The target is a DNA-binding MarR family transcriptional regulator from Actinomycetes: MSDSPATLRDLLMATTRTLRKRWHERIRPWELSPHEHRALRVIGNADEPARLGVVAKSLRIVPRSVTEVVDRLESRGLTERLPDPADRRAVCVQLTSDGRRLLTELDAARDADAAEVFTRLDAAERAELARLLRKLADGHDADGHDRESRDGNSVASANEGP

The starting design is an 88-residue minibinder: GKSKYEVEYELYGLIDEIAERGDKIKDKYGKVDKNDKKLKKLLKKFVKVLKDNGLKEDEIVTYVEPRLPENEDLYKALLKKYFKEAKK

Predicted structure:
């Protein structure tokens, strides 16, 4: 009965942490660190080979670690460096075919893990939950409540990778 | 030390524990008692893992900002304080 807005925020954050804990355990066999996995996703989601500086900004980790992460992925044959098509002196990064295949496997594992988590909800409950979460992410409240609405999109984007 | 794989998972795991403890002990206004014994132990353990693995103070932001939106400024301040107080 006491499902205040503050209680709802706590429930969402707790659920997010549960999903993240399960995901981290699920991906251990691939021996990817959280930062390596996030880098694969950033690089793989780019429409074109990504400049290293853009990747660094998207990862939101300290700059010295970005180079190390990309180097480790390259040594595993998952990414490759190439000249920027628009400026051959600049360096870009893209997934190799093995990197793309691995990301596809990781996405399938993520979907399977999410399905396991949400088995406690039936189809109608999942549909209603999705509708409500989209309503929150829509920005109806976020623009008018900057500090109180910091939880708007963080649930989905913050927990998809490390 | 440990591999980057193990260190990153450990640090994110500790952040999750810090968030869970904070949610458990916060008052009706969302404020967390900075002197809570279990919370303090978790924060100091996070710092120890950073230092034991040669990570610098600037790594604190990497782990806190995406995971601890409520009371973020408090946690950053406490972690930076403990990082500076810890002996090398």
């Amino acid at each position: 009965m006491s499902d205040s807005p503050a209680t709802l925020r706590d429930l969402l954050m707790a659920t997010t942490r549960t999903l993240r804990k399960r995901w981290h355990e699920r991906i251990r066999p691939w021996e990817l660190s959280p930062h390596e996995h996030r880098a694969l996703r950033v690089i793989g989601n780019a429409d074109e080979p990504a400049r290293l500086g853009v990747v660094a900004k998207s990862l939101r980790i300290v700059p010295r670690s970005v180079t190390e992460v990309v180097d480790r992925l390259e040594s595993r044959g998952l990414t490759e460096r190439l000249p920027d098509p628009a400026d051959r002196r600049a360096v870009c990064v893209q997934l190799t075919s093995d990197g793309r295949r691995l990301l596809t496997e990781l996405d399938a594992a993520r979907d399977a893990d999410a399905a396991e988590v949400f088995t406690r909800l039936d189809a109608a409950e999942r549909a209603e939950l999705a509708r409500l979460l989209r309503k929150l992410a829509d920005g109806h409240d976020a623009d008018g409540h900057d500090r109180e609405s910091r939880d708007g999109n963080s649930v989905a984007s913050a927990n998809e990778g490390p | 030390g440990k591999s980057k794989y193990e260190v990153e998972y450990e640090l994110y795991g500790l952040i999750d524990e810090i968030a869970e403890r904070g949610d458990k002990i916060k008052d009706k206004y969302g404020k967390v008692d900075k002197n809570d014994k279990k919370l303090k132990k978790l924060l100091k353990k996070f710092v120890k893992v950073l230092k034991d693995n040669g990570l610098k103070e600037d790594e604190i932001v990497t782990y806190v900002e995406p995971r601890l939106p409520e009371n973020e400024d408090l946690y950053k301040a406490l972690l930076k304080k403990y990082f500076k107080e810890a002996k090398k």

The site on the target is largely helical and rich in arginine. The binder's first helix runs past the target's Ser33, Pro34 and His35 toward Arg20 and Arg17, while its third helix meets the target's Ile61, Val62 and Arg64. All structures and outcomes here are computed, not measured, with changes in binding reflecting how a structure prediction model rates each variant's interface.

## Position 8

What does Glu8Ala do to the starting design? It is predicted to weaken binding greatly. The binder's Glu8, in the first helix, hydrogen-bonds to the target's Ser33 and His35, including the His35 backbone, rests against Pro34 and forms a salt bridge with Arg72. Alanine has no side-chain group for such polar bonds, which probably explains why the model cannot place this candidate reliably.

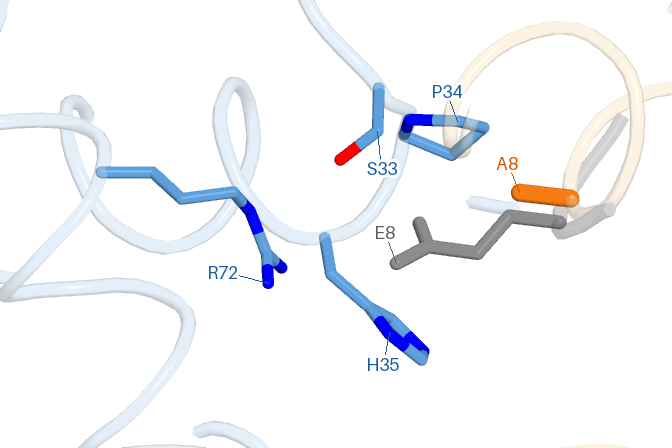
Glu8Ala is shown with the old side chain gray, the new one orange, and target residues Ser33, Pro34, His35 and Arg72 blue. These views use one predicted model apiece and draw its polar contacts as dashes; the discussion ignores those that don't recur across predictions.

## Position 67

How does Arg67His compare with the starting design? Predicted binding is improved, and this candidate becomes the running best. The binder's Arg67, in a loop, holds a positive charge close to the target's Arg20 and Arg38. Histidine, usually neutral, still lies against Arg20, so relief of repulsion is the likely benefit. Elsewhere, the binder's Tyr12 gains contact with the target's His24, and its Glu20 leaves the target's Arg17.

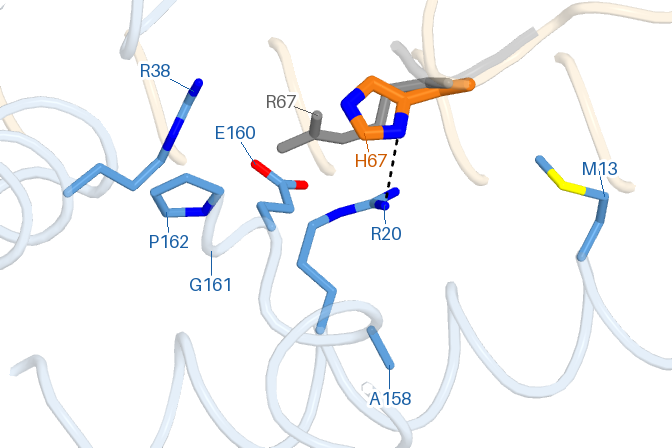
Arg67His is shown near the target's Met13, Arg20 and Arg38.

## Positions 4 and 20

With His67 in place, what comes of Lys4Leu + Glu20Phe? The pair is strongly disfavored by the calculation. In the running best, these first-helix residues both form salt bridges, Lys4 with the target's Glu68 and Glu20 with the target's Lys21. Hydrophobic replacements cannot pair with those charges, and the candidate's position on the target becomes uncertain. Neither mutation can be blamed individually.

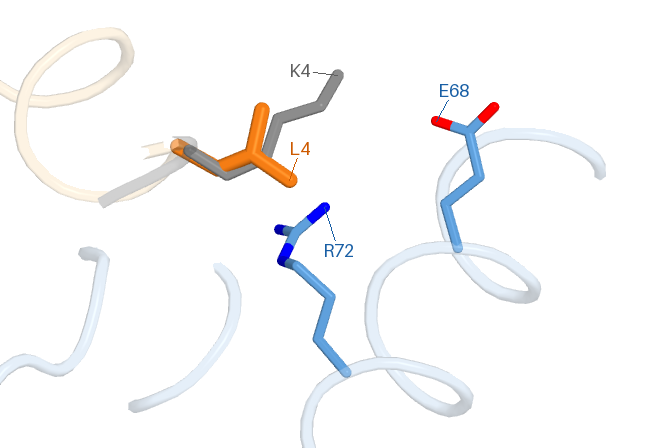
Lys4Leu is shown beside the target's Glu68 and Arg72.

## Position 12

How does Tyr12Trp fare? By the model, it is far less likely to bind than the running best. The binder's Tyr12 sits among the target's Arg20, His24, Pro34 and His35, hydrogen-bonding to His35 and Arg38. Tryptophan keeps those neighbors but loses the hydrogen bonds. The binder also shifts, and its Glu8 loses a hydrogen bond to the target's His35. This spot appears to suit tyrosine's hydroxyl and smaller ring.

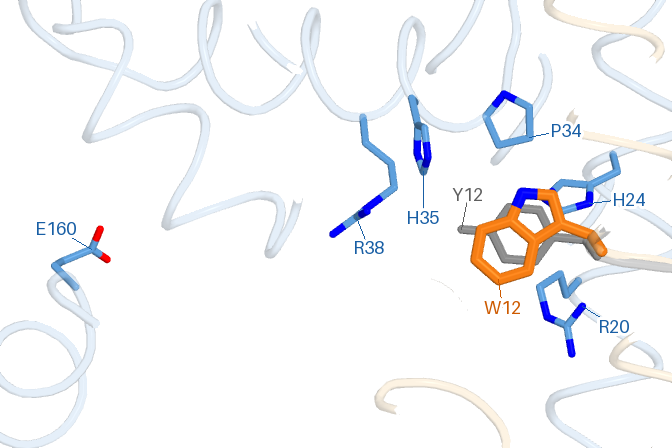
Tyr12Trp is shown among the target's Arg20, His24, Pro34, His35 and Arg38.

## Positions 8 and 20

What is the effect of Glu8Leu + Glu20Arg? Predicted binding is sharply reduced, and the model finds no dependable binding mode. Leucine cannot supply the binder's polar bonds to the target's Ser33, His35 and Arg72, while arginine puts a positive charge where Glu20 pairs with the target's Lys21. The alanine result suggests that losing Glu8 could suffice, but the two effects are not separated here.

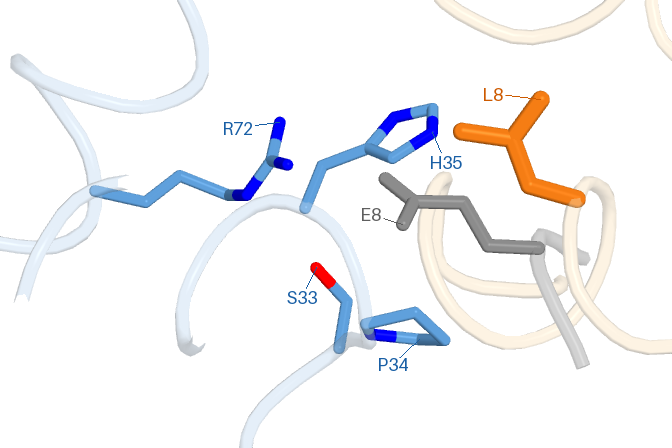
Glu8Leu, with the variant laid onto the earlier design's pose, is shown near the target's Ser33, Pro34, His35 and Arg72.

## Position 8 again

Where does Glu8Thr stand against the running best? The calculation disfavors it heavily, leaving its placement in doubt. Threonine can hydrogen-bond, but it is short and uncharged. Taken with alanine and leucine, it suggests that the binder needs glutamate's reach and carboxylate to engage the target's Ser33, His35 and Arg72.

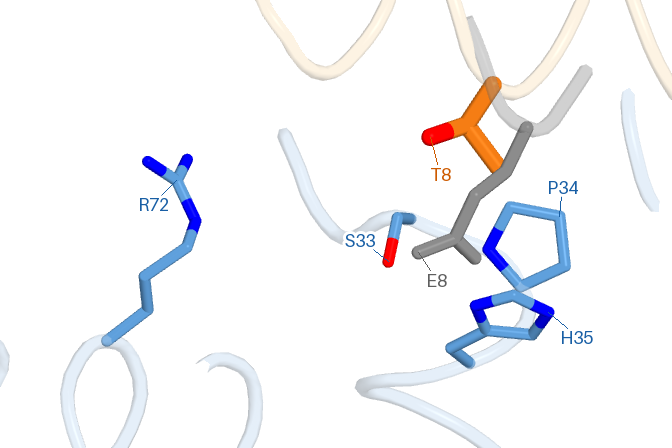
Glu8Thr is shown facing the target's Ser33, Pro34, His35 and Arg72.

## Positions 56 and 58

What follows from Lys56Ser + Asp58Glu? Predicted binding is essentially unchanged, so the running best stays. The binder's loop residue 56 only grazes the target's Arg64, whether lysine or serine. In the third helix, Asp58 lies against the target's Val62 and forms a salt bridge with Arg64, whereas Glu58 merely brushes Val62. That bridge seems dispensable in this combination, perhaps because a negative charge remains nearby.

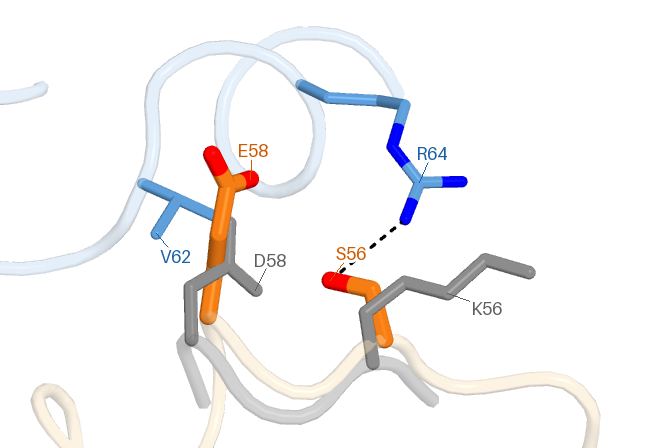
Lys56Ser + Asp58Glu is shown by the target's Val62 and Arg64.

## Position 9

How does the model judge Tyr9Ile? It predicts stronger binding, and Ile9 joins His67 in the running best. The binder's Tyr9 touches the target's His24, Ile27, Arg28 and Pro34 and hydrogen-bonds to the Leu32 backbone. Isoleucine keeps only His24 and Pro34.

The binder's Tyr5 now reaches the target's Arg28 and the His24 backbone, so the compact hydrophobic side chain may make room for it. Other contacts disappear, however, including the salt bridge from the binder's Glu8 to the target's Arg72, and the gain is only partly explained.

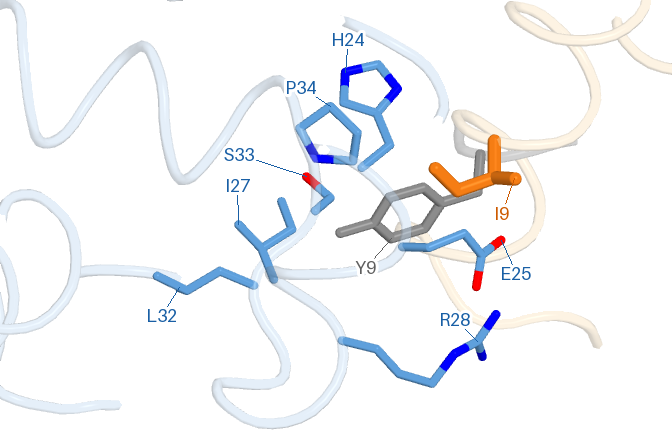
Tyr9Ile is shown among the target's His24, Ile27, Arg28, Leu32 and Pro34.

## Position 59

What does Glu59Ser do to the updated design? It is predicted to weaken binding and is not kept. The binder's Glu59, in the third helix, hydrogen-bonds to the target's Ser65, while serine makes no lasting contact. Losing a negative charge near the target's Arg64 may matter too.

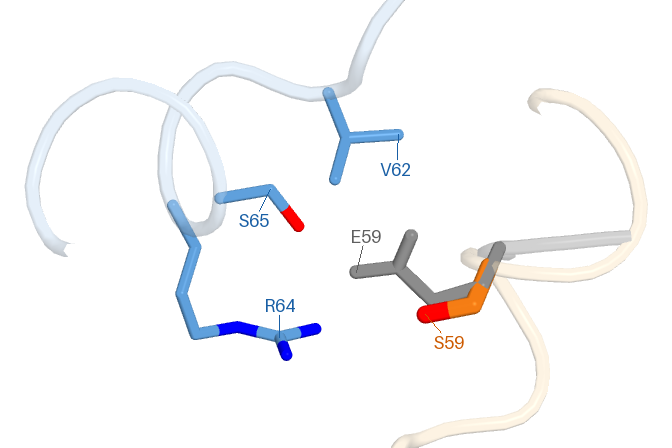
Glu59Ser is shown near the target's Val62, Arg64 and Ser65.

## Position 59 again

And what of Glu59His? This candidate is much less likely to bind, by the model, than the running best. Histidine preserves the hydrogen bond to the target's Ser65, so that bond alone is evidently insufficient. Both replacements remove the binder's negative charge here, a plausible shared cost. The binder's Tyr12 also trades the target's Arg20 for Pro34, and its Lys56 leaves the target's Arg64, but the contacts do not clearly explain so large a drop.

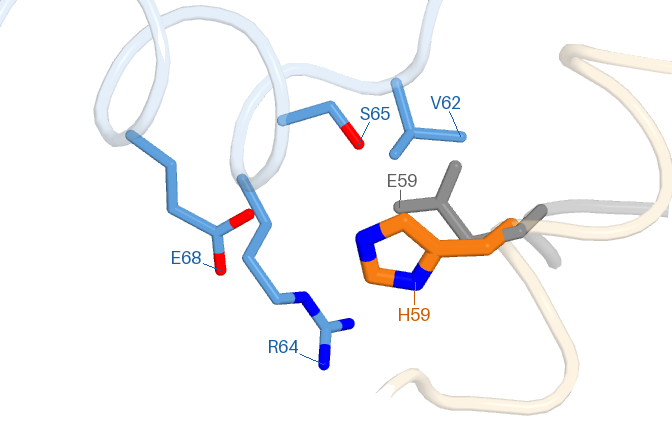
Glu59His is shown near the target's Val62, Arg64, Ser65 and Glu68.

## Positions 5 and 62

What happens with Tyr5Arg + Thr62Asn? The calculation favors the pair, and both mutations enter the running best. In the binder's third helix, Asn62 keeps threonine's contact with the target's Ile61, and its amide adds hydrogen bonds to Ser65 and the Val62 backbone.

In the first helix, Arg5 gives up tyrosine's hydrogen bond to the target's His24 backbone and stretches along Arg28, Glu31, Leu32 and Ser33, despite sharing Arg28's charge. The binder's Glu8 also regains its salt bridge with the target's Arg72. The new polar bonds may help, but neither mutation can take the credit alone.

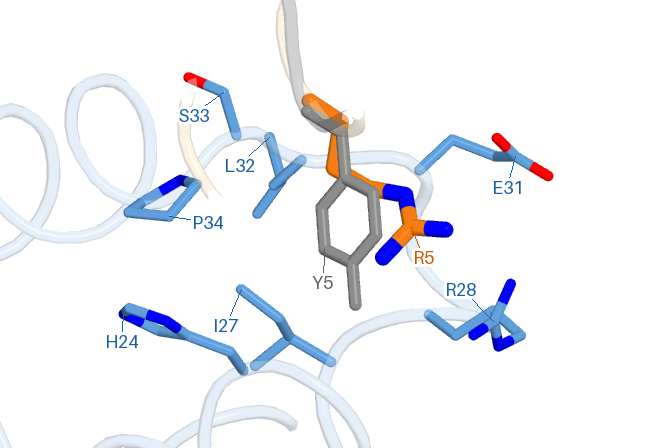
Tyr5Arg is shown alongside the target's His24, Arg28, Glu31, Leu32 and Ser33.

## Position 65

How does Glu65Gln compare with this running best? The model predicts about the same binding, and glutamate stays. The binder's Glu65, in the third helix, forms a salt bridge with the target's Arg60, which neutral glutamine only skims. This charge pair apparently contributes little.

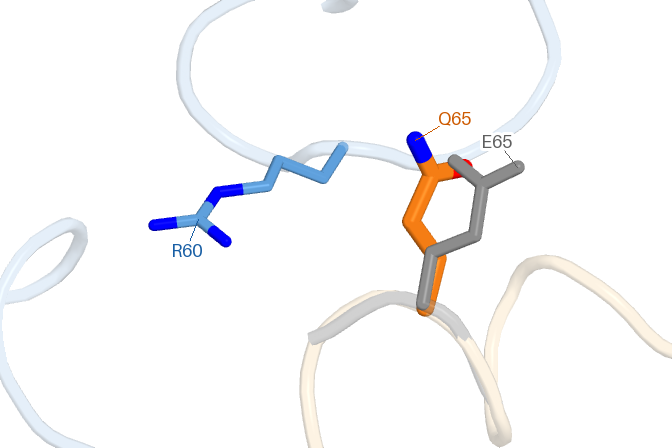
Glu65Gln is shown beside the target's Arg60.

## Position 58

What results from Asp58Met? Predicted binding is reduced. The binder's Asp58 pairs with the target's Arg64, whereas methionine makes only glancing contact with Val62 and Arg64. The neighboring Glu59 also loses its salt bridge to the target's Arg64 and its hydrogen bond to Ser65. Since the earlier Glu58 candidate tolerated losing the Asp58 bridge, the cost may lie in removing the charge or disturbing Glu59.

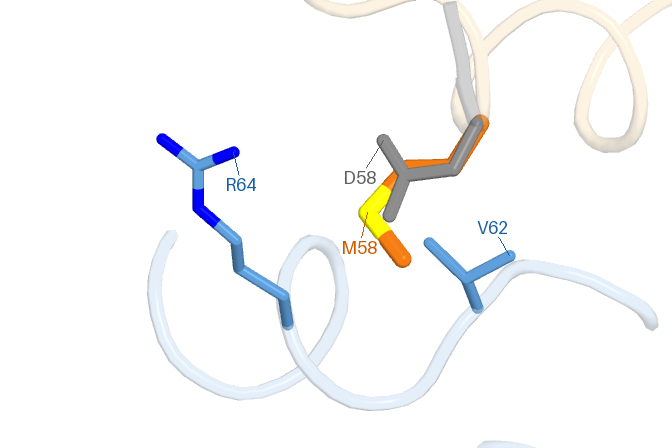
Asp58Met is shown by the target's Val62 and Arg64.

## Position 66

What does the calculation make of Pro66Ala? It finds no appreciable change in predicted binding, and proline is retained. Either side chain in this binder loop scarcely reaches the target's Arg60, which suggests that little depends on it.

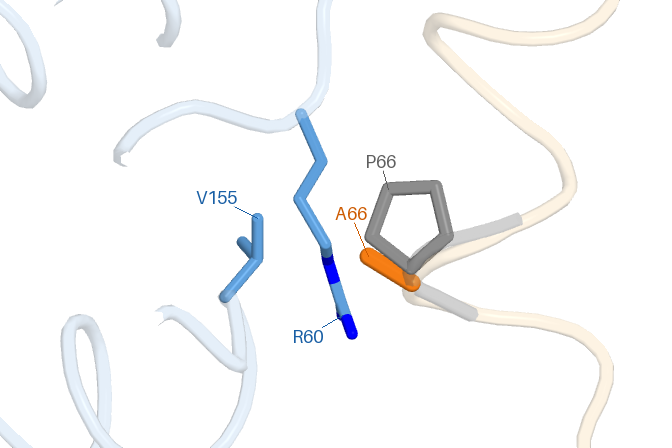
Pro66Ala is shown with the target's Arg60 and Val155.

## Position 61

How does Val61Ile fare? Predicted binding holds about level, so the mutation is not carried forward. The binder's Val61, in the third helix, lies just within reach of the target's Arg60 and Val62. The larger isoleucine settles against Val62, but that added hydrophobic contact brings no evident benefit.

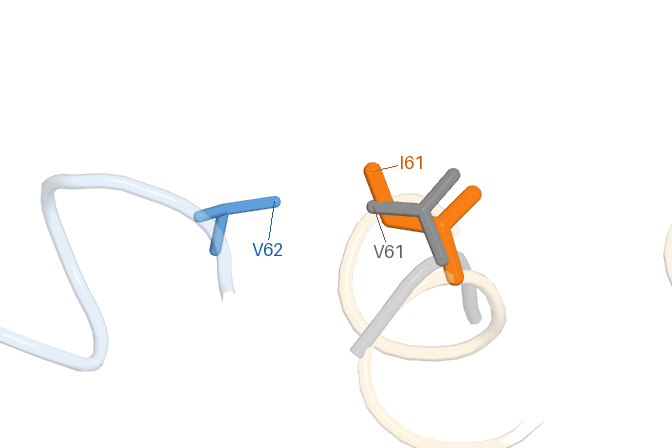
Val61Ile is shown next to the target's Val62.

## What the predictions favor

The best design overall carries Tyr5Arg + Tyr9Ile + Thr62Asn + Arg67His. It has a confidently modelled interface and is predicted to bind far better than the start: GKSKREVEIELYGLIDEIAERGDKIKDKYGKVDKNDKKLKKLLKKFVKVLKDNGLKEDEIVNYVEPHLPENEDLYKALLKKYFKEAKK

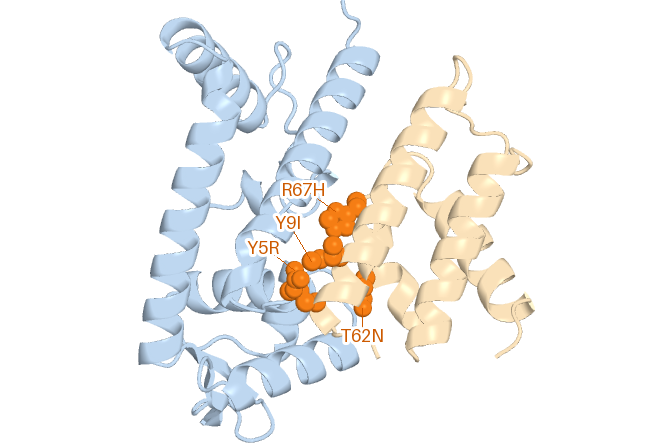
The final complex shows the target in pale blue, the binder in pale orange and the side chains that differ from the start as orange spheres.

The predictions favor a first helix anchored around the target's His35, with glutamate at binder position 8 and tyrosine at 12 supplying hydrogen bonds. At binder position 9 they prefer compact, hydrophobic isoleucine against the target's His24 and Pro34. In the third helix, they favor acidic residues at 58 and 59 near the target's Arg64. Asparagine at 62 and arginine at 5 are supported only as a pair. At binder position 67, histidine suits the target's Arg20 and Arg38 better than a fixed positive charge.

By the same predictions, a binder should avoid short or nonpolar replacements for Glu8, tryptophan at 12, neutral residues at 58 or 59, and hydrophobic residues at 4 and 20 together. Its positions 56, 61, 65 and 66 appear tolerant of the mutations tried.